The target is a TetR/AcrR family transcriptional regulator from Enterococcus avium.

Target sequence: MARTKEFDEQVVLTKAMNLFWEQGYEKTSMQELVDRMGIHRRSIYDTFGDKHQLFLKSLALYEANLAKRITQRVSSDESVQGQIRRLLSITLEQDENQPAGCLIVNTASELALIDEEVSQKINEIFNRSENYIYNLLVEGQQKGEIPKTLPLKNAAHYLHTIWLGVRVDAKVATDPEKIYQSIDLVLSIIN

Starting binder, a 65-residue minibinder: NSDEDDNEFLREVLNYGIPDDMSEKEFAQFYKILFMQFGHTDEAKKILDEAKKEFEEKQKEKRKQ

Computed backbone of the complex, before any changes:
Amino acid sequence: MARTKEFDEQVVLTKAMNLFWEQGYEKTSMQELVDRMGIHRRSIYDTFGDKHQLFLKSLALYEANLAKRITQRVSSDESVQGQIRRLLSITLEQDENQPAGCLIVNTASELALIDEEVSQKINEIFNRSENYIYNLLVEGQQKGEIPKTLPLKNAAHYLHTIWLGVRVDAKVATDPEKIYQSIDLVLSIIN
Amino acid sequence: NSDEDDNEFLREVLNYGIPDDMSEKEFAQFYKILFMQFGHTDEAKKILDEAKKEFEEKQKEKRKQ
């Protein structure tokens, strides 16, 4: 008979995800995770695996949460330009209770050159984000909202790169209006 | 290969991203977003279709209760 669980897995994984988001992978100790998650060290290993496996599950949870937030903030009733604007600015509109920036972008900076499995996961995440933008642009062309002459793969990569930059800038910006103005200028290339 | 890795990750996102109380409207939008991110292969389309059927079965079960 399987053991009855004493905790909600998604709740405690969220606590781990937030700690990694706050201070990064290498700086975070298993003892800090035990303290934050509020469950026994053995329960962490049994449920999530070692620190590295726990981190990978935290990335998956972060991407799932981002997808849900996109669902909430990006309406298919808006023009494709409006949808992309909402997407590029989504980090600027985070709850004050959340860490600044983006766990995915932070992870790329910390680990992509030194951890092959994480590097592979980050590359896959970036490809999916770019594909999402690409498919929005394709939909926009089909609706007559995006010029037929726009090179969609190049535009999607460009917009994705800007979105990465916004998530870094959001960590340090004292005047987020500059970032919104940059987003609006960038969007002029798809009109 | 990266398609197999994408499919495994898609299954994880679906596992964590669908709470028990998600409405049919919320699920439809979540599904569309994931389809736009992952739906370039037949395997990913199948994974998404399976998640949709599972969600629909859970909704039927709730109505019976």

The structures and the verdicts on binding below are all computed predictions; none has been measured.

## Trial 1: V13T

The mutation replaces valine with threonine at binder position 13, in helix 1. The two side chains are similar in size and both are branched, but threonine carries a hydroxyl. What V13 touches cannot be said, because the starting complex is not placed with confidence.

Scoring V13T suggests about the same predicted binding to the target, so the starting design remains the working design. The variant is not confidently placed either, so T13 has no contacts to compare. A close match in size and shape may be why so little changes, but no contact is available to test that idea.

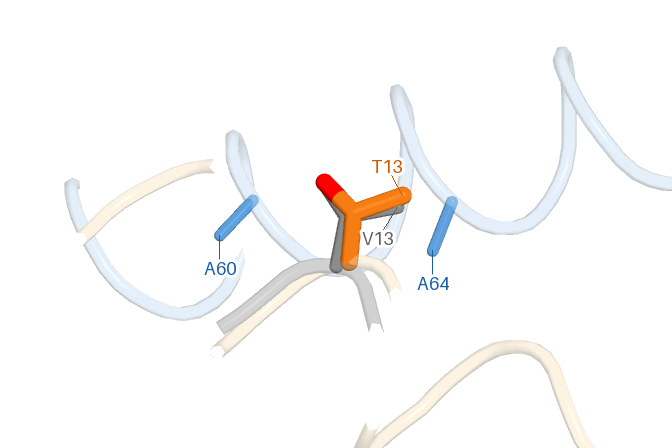
Close-up of V13T, with the old side chain in gray, the new one in orange, and the target's A60 and A64 in blue. The close-ups each come from a single predicted structure, whose polar contacts are dashed; some don't hold up in repeat predictions, and the text doesn't count them.

## Trial 2: D5E

Position 5 lies near the start of the binder's helix 1. The mutation exchanges aspartate for glutamate, keeping the negative charge and lengthening the side chain slightly. As before, the working design offers no reliable view of what D5 meets on the target.

If D5E goes ahead, the working design is expected to be roughly matched as a binder of the target, not surpassed. It therefore stays as it is. E5 has no dependable contacts either. The charge is the same in both versions, which plausibly accounts for the small effect.

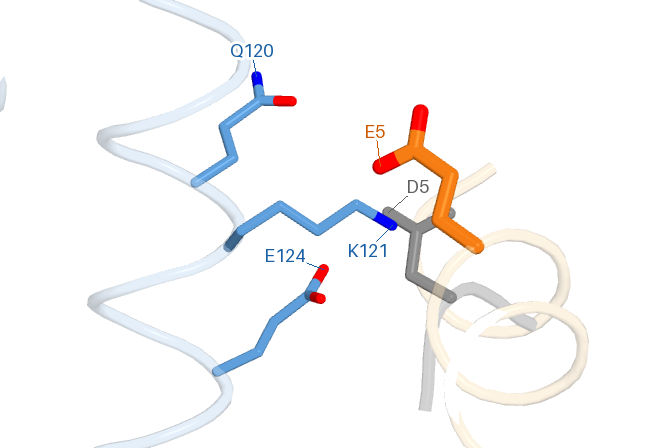
Close-up of D5E, with the old side chain in gray, the new one in orange, and the target's Q120, K121 and E124 in blue.

## Trial 3: E12M

Binder residue 12 is also in helix 1. Here glutamate gives way to methionine, so a negative charge is traded for a flexible, nonpolar side chain. The contacts of E12 in the working design remain unresolved.

Of the two, the working design and the E12M variant, the better predicted binder of the target is neither, to within a small margin. The mutation is not carried forward. This time the new residue can be seen at the interface: M12 lies against the target's K57 and A60. Methionine suits a small nonpolar alanine, but it cannot pair with the charge of a lysine as glutamate might, so gain and loss may roughly cancel.

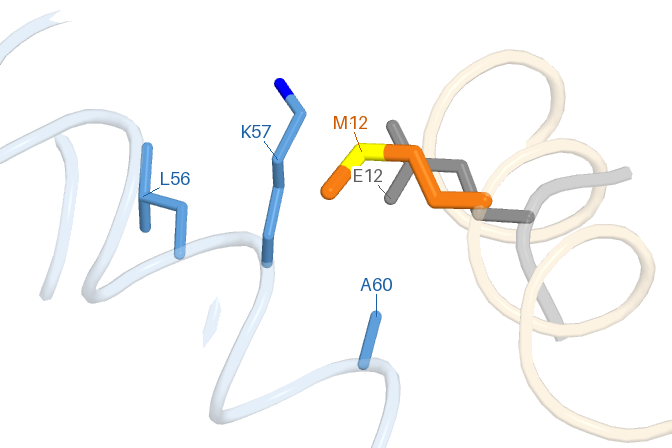
Close-up of E12M, with the old side chain in gray, the new one in orange, and the target's L56, K57 and A60 in blue.

## Trial 4: Q37M

The mutation turns to the binder's helix 2, where glutamine 37 becomes methionine. The two side chains are similar in length, but glutamine ends in a polar amide and methionine is largely nonpolar. The working design gives no trustworthy contacts for Q37.

Note on Q37M: it improves predicted affinity for the target, and the variant becomes the working design. M37 rests against the target's R128 and Y132. A likely reason is that a nonpolar side chain sits more comfortably against the tyrosine ring and the carbon chain of the arginine than a polar amide does.

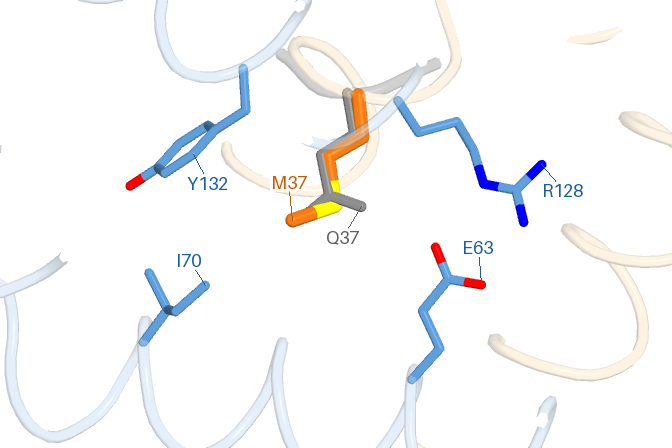
Close-up of Q37M, with the old side chain in gray, the new one in orange, and the target's E63, I70, R128 and Y132 in blue.

## Trial 5: K32L

The working design now carries M37. In the same helix, the mutation changes lysine 32 to leucine. The old residue has a clear role: K32 forms a salt bridge with the target's E139.

The K32L variant is one to drop, since it is predicted to bind the target worse. The working design keeps K32. The model no longer places the complex with confidence, so nothing firm can be said about where L32 goes. Leucine has no charge to offer E139, and losing that attraction is the probable cause.

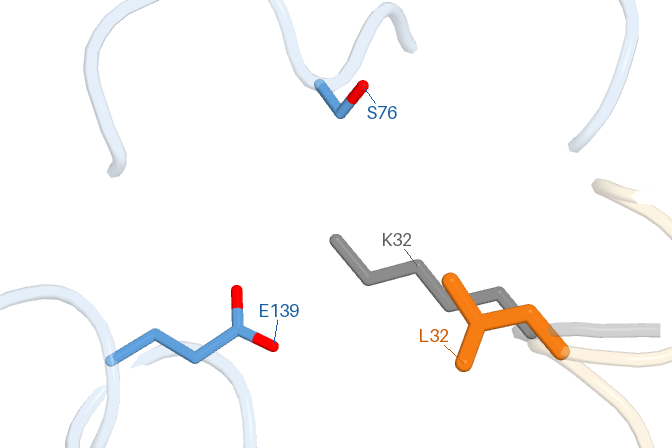
Close-up of K32L, with the old side chain in gray, the new one in orange, and the target's S76 and E139 in blue.

## Trial 6: N15K

Asparagine 15, in the binder's helix 1, becomes lysine. N15 makes no lasting contact with the target, so the mutation puts a long, positively charged side chain where there was a short, neutral one.

Scoring N15K suggests nearly unchanged predicted binding to the target, and the working design stands. K15 does form a salt bridge with the target's E9, and the binder's F9 now also touches the target's L59. An ion pair exposed to water often contributes little, which may be the case here.

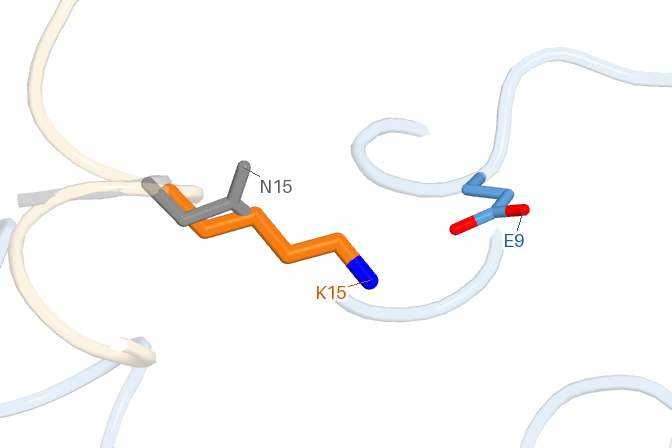
Close-up of N15K, with the old side chain in gray, the new one in orange, and the target's E9 in blue.

## Trial 7: K32R

Position 32 comes up again, this time with arginine in place of lysine. The positive charge is kept, on a larger and differently shaped group. In the working design, K32 pairs with the target's E139.

If K32R goes ahead, the working design is predicted to be about matched as a binder of the target. It is left unchanged. R32 keeps the salt bridge with E139 and adds contact with the target's S76. The preserved charge probably explains the similar result, and the extra contact brings no visible benefit.

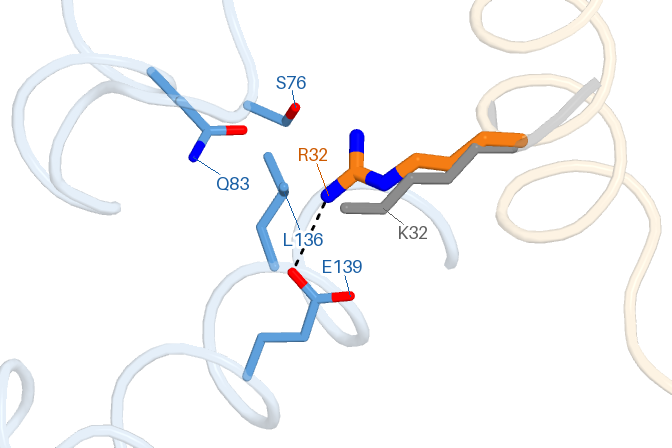
Close-up of K32R in the design carrying M37, with the old side chain in gray, the new one in orange, and the target's S76, Q83, L136 and E139 in blue.

## Trial 8: I33L

Next to K32 in helix 2, isoleucine 33 becomes leucine. The two are isomers, equally nonpolar but branched at different points. I33 nestles against the target's I70, T71 and Y132.

Of the two, the working design and the I33L variant, neither stands out as the better predicted binder of the target. I33 stays. L33 still meets I70 and Y132, but touches A67 where I33 touched T71. Elsewhere, the binder's D5 gains a salt bridge with the target's K121. Both side chains are nonpolar and of equal size, which fits the even result.

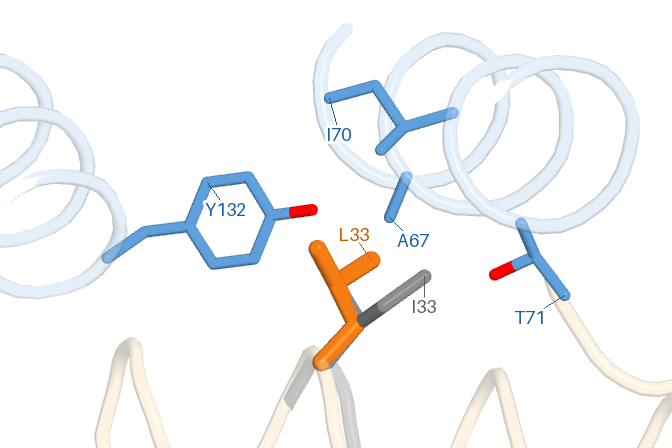
Close-up of I33L, with the old side chain in gray, the new one in orange, and the target's A67, I70, T71 and Y132 in blue.

## Trial 9: Q29L

Glutamine 29, earlier in the binder's helix 2, is replaced by leucine. The mutation removes a polar amide in favor of a nonpolar side chain. Q29 makes only slight contact with the target's T71.

Note on Q29L: it weakens predicted affinity for the target, so the working design keeps glutamine. Yet L29 makes fuller contact with T71, and the binder's F9 gains contact with L59. The contacts alone do not explain the loss. One possibility is that this spot favors a side chain able to hydrogen-bond, which leucine cannot do.

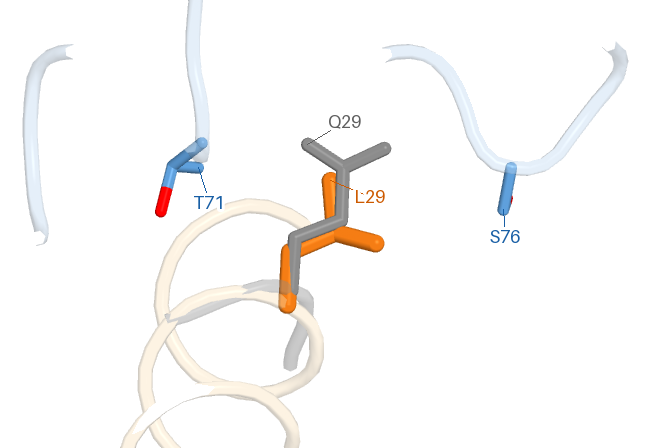
Close-up of Q29L, with the old side chain in gray, the new one in orange, and the target's T71 and S76 in blue.

## Trial 10: F38Y

At the end of the binder's helix 2, phenylalanine 38 becomes tyrosine. The aromatic ring stays and a hydroxyl is added. F38 lies against the target's R128.

The F38Y variant is a keeper, predicted to bind the target far better, and it becomes the working design. Y38 still lies against R128 and now hydrogen-bonds to it as well. The added polar contact is a plausible source of the gain. It may not be the only one, because helix 1 of the binder also resettles: D6 touches E124, F9 exchanges R128 for L59, V13 reaches A60, and D5 is no longer close to the like charge of E124.

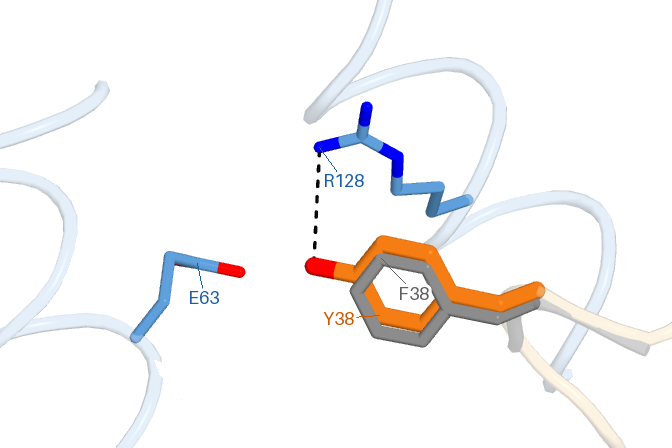
Close-up of F38Y, with the old side chain in gray, the new one in orange, and the target's E63 and R128 in blue.

## Trial 11: K32R

The lysine-to-arginine mutation at binder position 32 is now tried in the design that carries both M37 and Y38. K32 still forms its salt bridge with the target's E139.

Scoring K32R suggests roughly equal predicted binding to the target, and the working design retains lysine. R32 makes the same salt bridge with E139 and no other listed contact. Either positive side chain seems able to satisfy the glutamate.

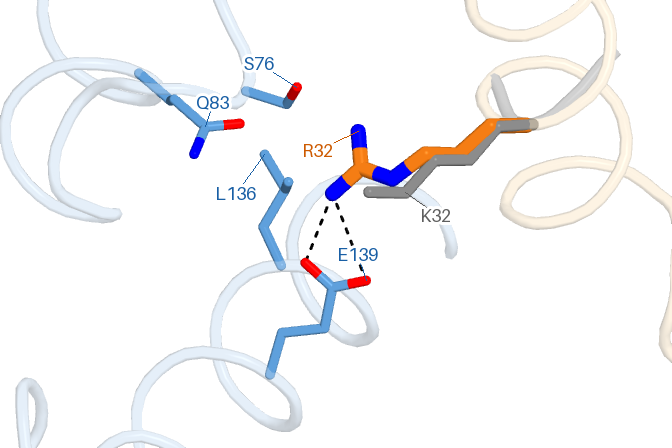
Close-up of K32R in the design carrying M37 and Y38, with the old side chain in gray, the new one in orange, and the target's S76, Q83, L136 and E139 in blue.

## Trial 12: I33V

Isoleucine 33 is shortened to valine, which is still branched and nonpolar but one carbon smaller. In the working design, I33 touches the target's I70, T71 and Y132.

If I33V goes ahead, the working design is expected to be about equaled as a binder of the target. Isoleucine remains. V33 meets A67, I70 and Y132, while the binder's M36 gives up its contact with E139. The nonpolar character that survives the change probably matters more than the missing carbon.

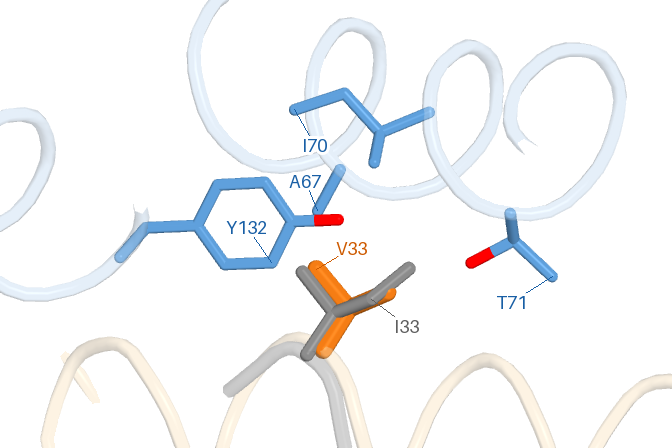
Close-up of I33V, with the old side chain in gray, the new one in orange, and the target's A67, I70, T71 and Y132 in blue.

## Trial 13: M37R

The methionine at binder position 37 is replaced by arginine, which is longer and positively charged. M37 rests against the target's R128 and Y132.

Of the two, the working design and the M37R variant, the better predicted binder of the target is the working design, by a wide margin. M37 stays. On paper R37 looks well connected: it keeps contact with R128 and Y132, forms a salt bridge with the target's E63, and hydrogen-bonds to S129. However, it also brings a positive charge up against the positive R128, and that repulsion may outweigh the new contacts.

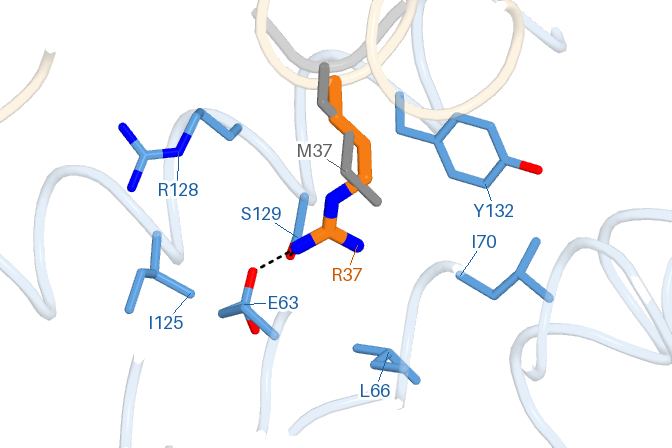
Close-up of M37R, with the old side chain in gray, the new one in orange, and the target's E63, L66, I70, I125, R128, S129 and Y132 in blue.

## Trial 14: F9N

In the binder's helix 1, phenylalanine 9 becomes asparagine, so a large aromatic side chain gives way to a small polar one. F9 touches the target's L59, A60, E63, K121 and I125.

Note on F9N: it improves predicted affinity for the target, and the variant becomes the working design. N9 makes fewer contacts, a hydrogen bond to E63 and packing against R128. Among these charged neighbors, a polar side chain may fit better than a greasy ring. The neighbors of N9 shift too, not always favorably: E12 exchanges its salt bridge with K57 for contact with A60, V13 moves from A60 to E63, and D5 again sits near the like charge of E124 while D6 loses its contact there.

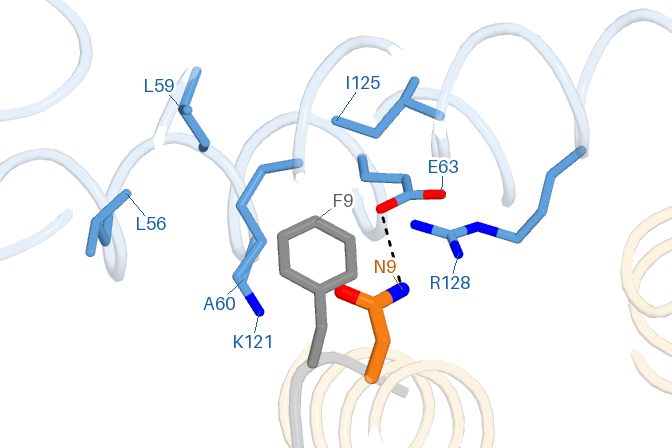
Close-up of F9N, with the old side chain in gray, the new one in orange, and the target's L56, L59, A60, E63, K121, I125 and R128 in blue.

## Trial 15: K32R

Arginine replaces lysine at binder position 32 in the design that now carries N9, M37 and Y38. K32 is again paired with the target's E139.

The K32R variant brings no clear gain and no clear loss in predicted binding to the target, so lysine stays. R32 forms the same salt bridge with E139. As before, the kept charge is the likeliest reason that the swap matters so little.

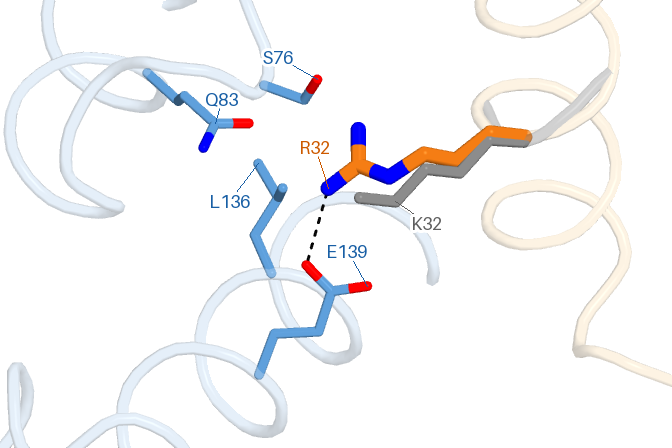
Close-up of K32R in the design carrying N9, M37 and Y38, with the old side chain in gray, the new one in orange, and the target's S76, Q83, L136 and E139 in blue.

## The final design and what the target wants

The best design overall is the starting binder with F9N, Q37M and F38Y, and it is predicted to bind far better than the start.

Final binder sequence: NSDEDDNENLREVLNYGIPDDMSEKEFAQFYKILFMMYGHTDEAKKILDEAKKEFEEKQKEKRKQ

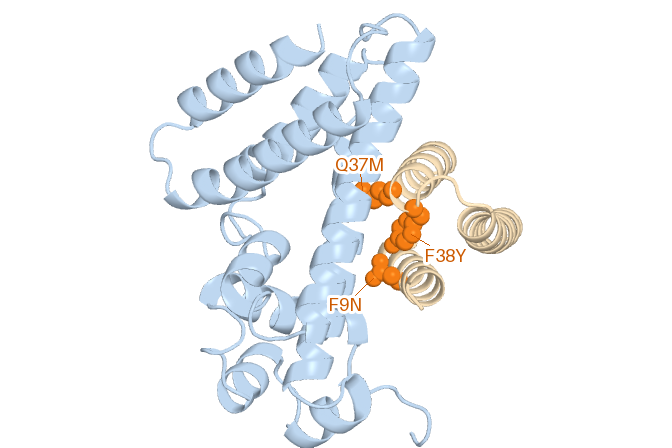
The whole final complex, with the target in pale blue, the binder in pale orange, and the side chains that differ from the start as orange spheres.

The binder's helix 2 carries much of the modelled interface. At position 37 the predictions favor a nonpolar side chain against the target's R128 and Y132: methionine does better than glutamine, and arginine does far worse. At position 38 they favor an aromatic ring with a hydroxyl, which both packs against R128 and hydrogen-bonds to it. Position 33 wants a nonpolar side chain facing I70 and Y132, and isoleucine, leucine and valine serve about equally. Position 32 wants a positive charge for E139, from lysine or arginine alike, and leucine is a poor substitute. Position 29 favors glutamine over leucine; in the final model its side chain hydrogen-bonds to the backbone of V74, which may be what leucine lacks.

In helix 1, position 9 favors a small polar residue near E63 and R128 over a bulky aromatic one. Positions 5, 12, 13 and 15 tolerate the single changes tried, though the first three were tested only in the starting design, whose placement was uncertain. D5 and D6 both sit near the like charge of E124, a possible weakness, although D6 also forms a salt bridge with R128.

Other residues contribute to the final model but were never varied, so their importance is untested. Y16 packs against Q10, L13, A60 and L61, F30 against A67, K68 and T71, and M36 against Y132, N135, L136 and E139.

For a binder at this site, then, the predictions favor nonpolar side chains around I70 and Y132, a positive charge opposite E139, and polar or aromatic partners for R128. They advise against placing a positive charge beside R128 or removing the one that faces E139. They also caution against counting contacts: M37R gains several and is predicted to be far worse, while F9N loses several and is predicted to be better.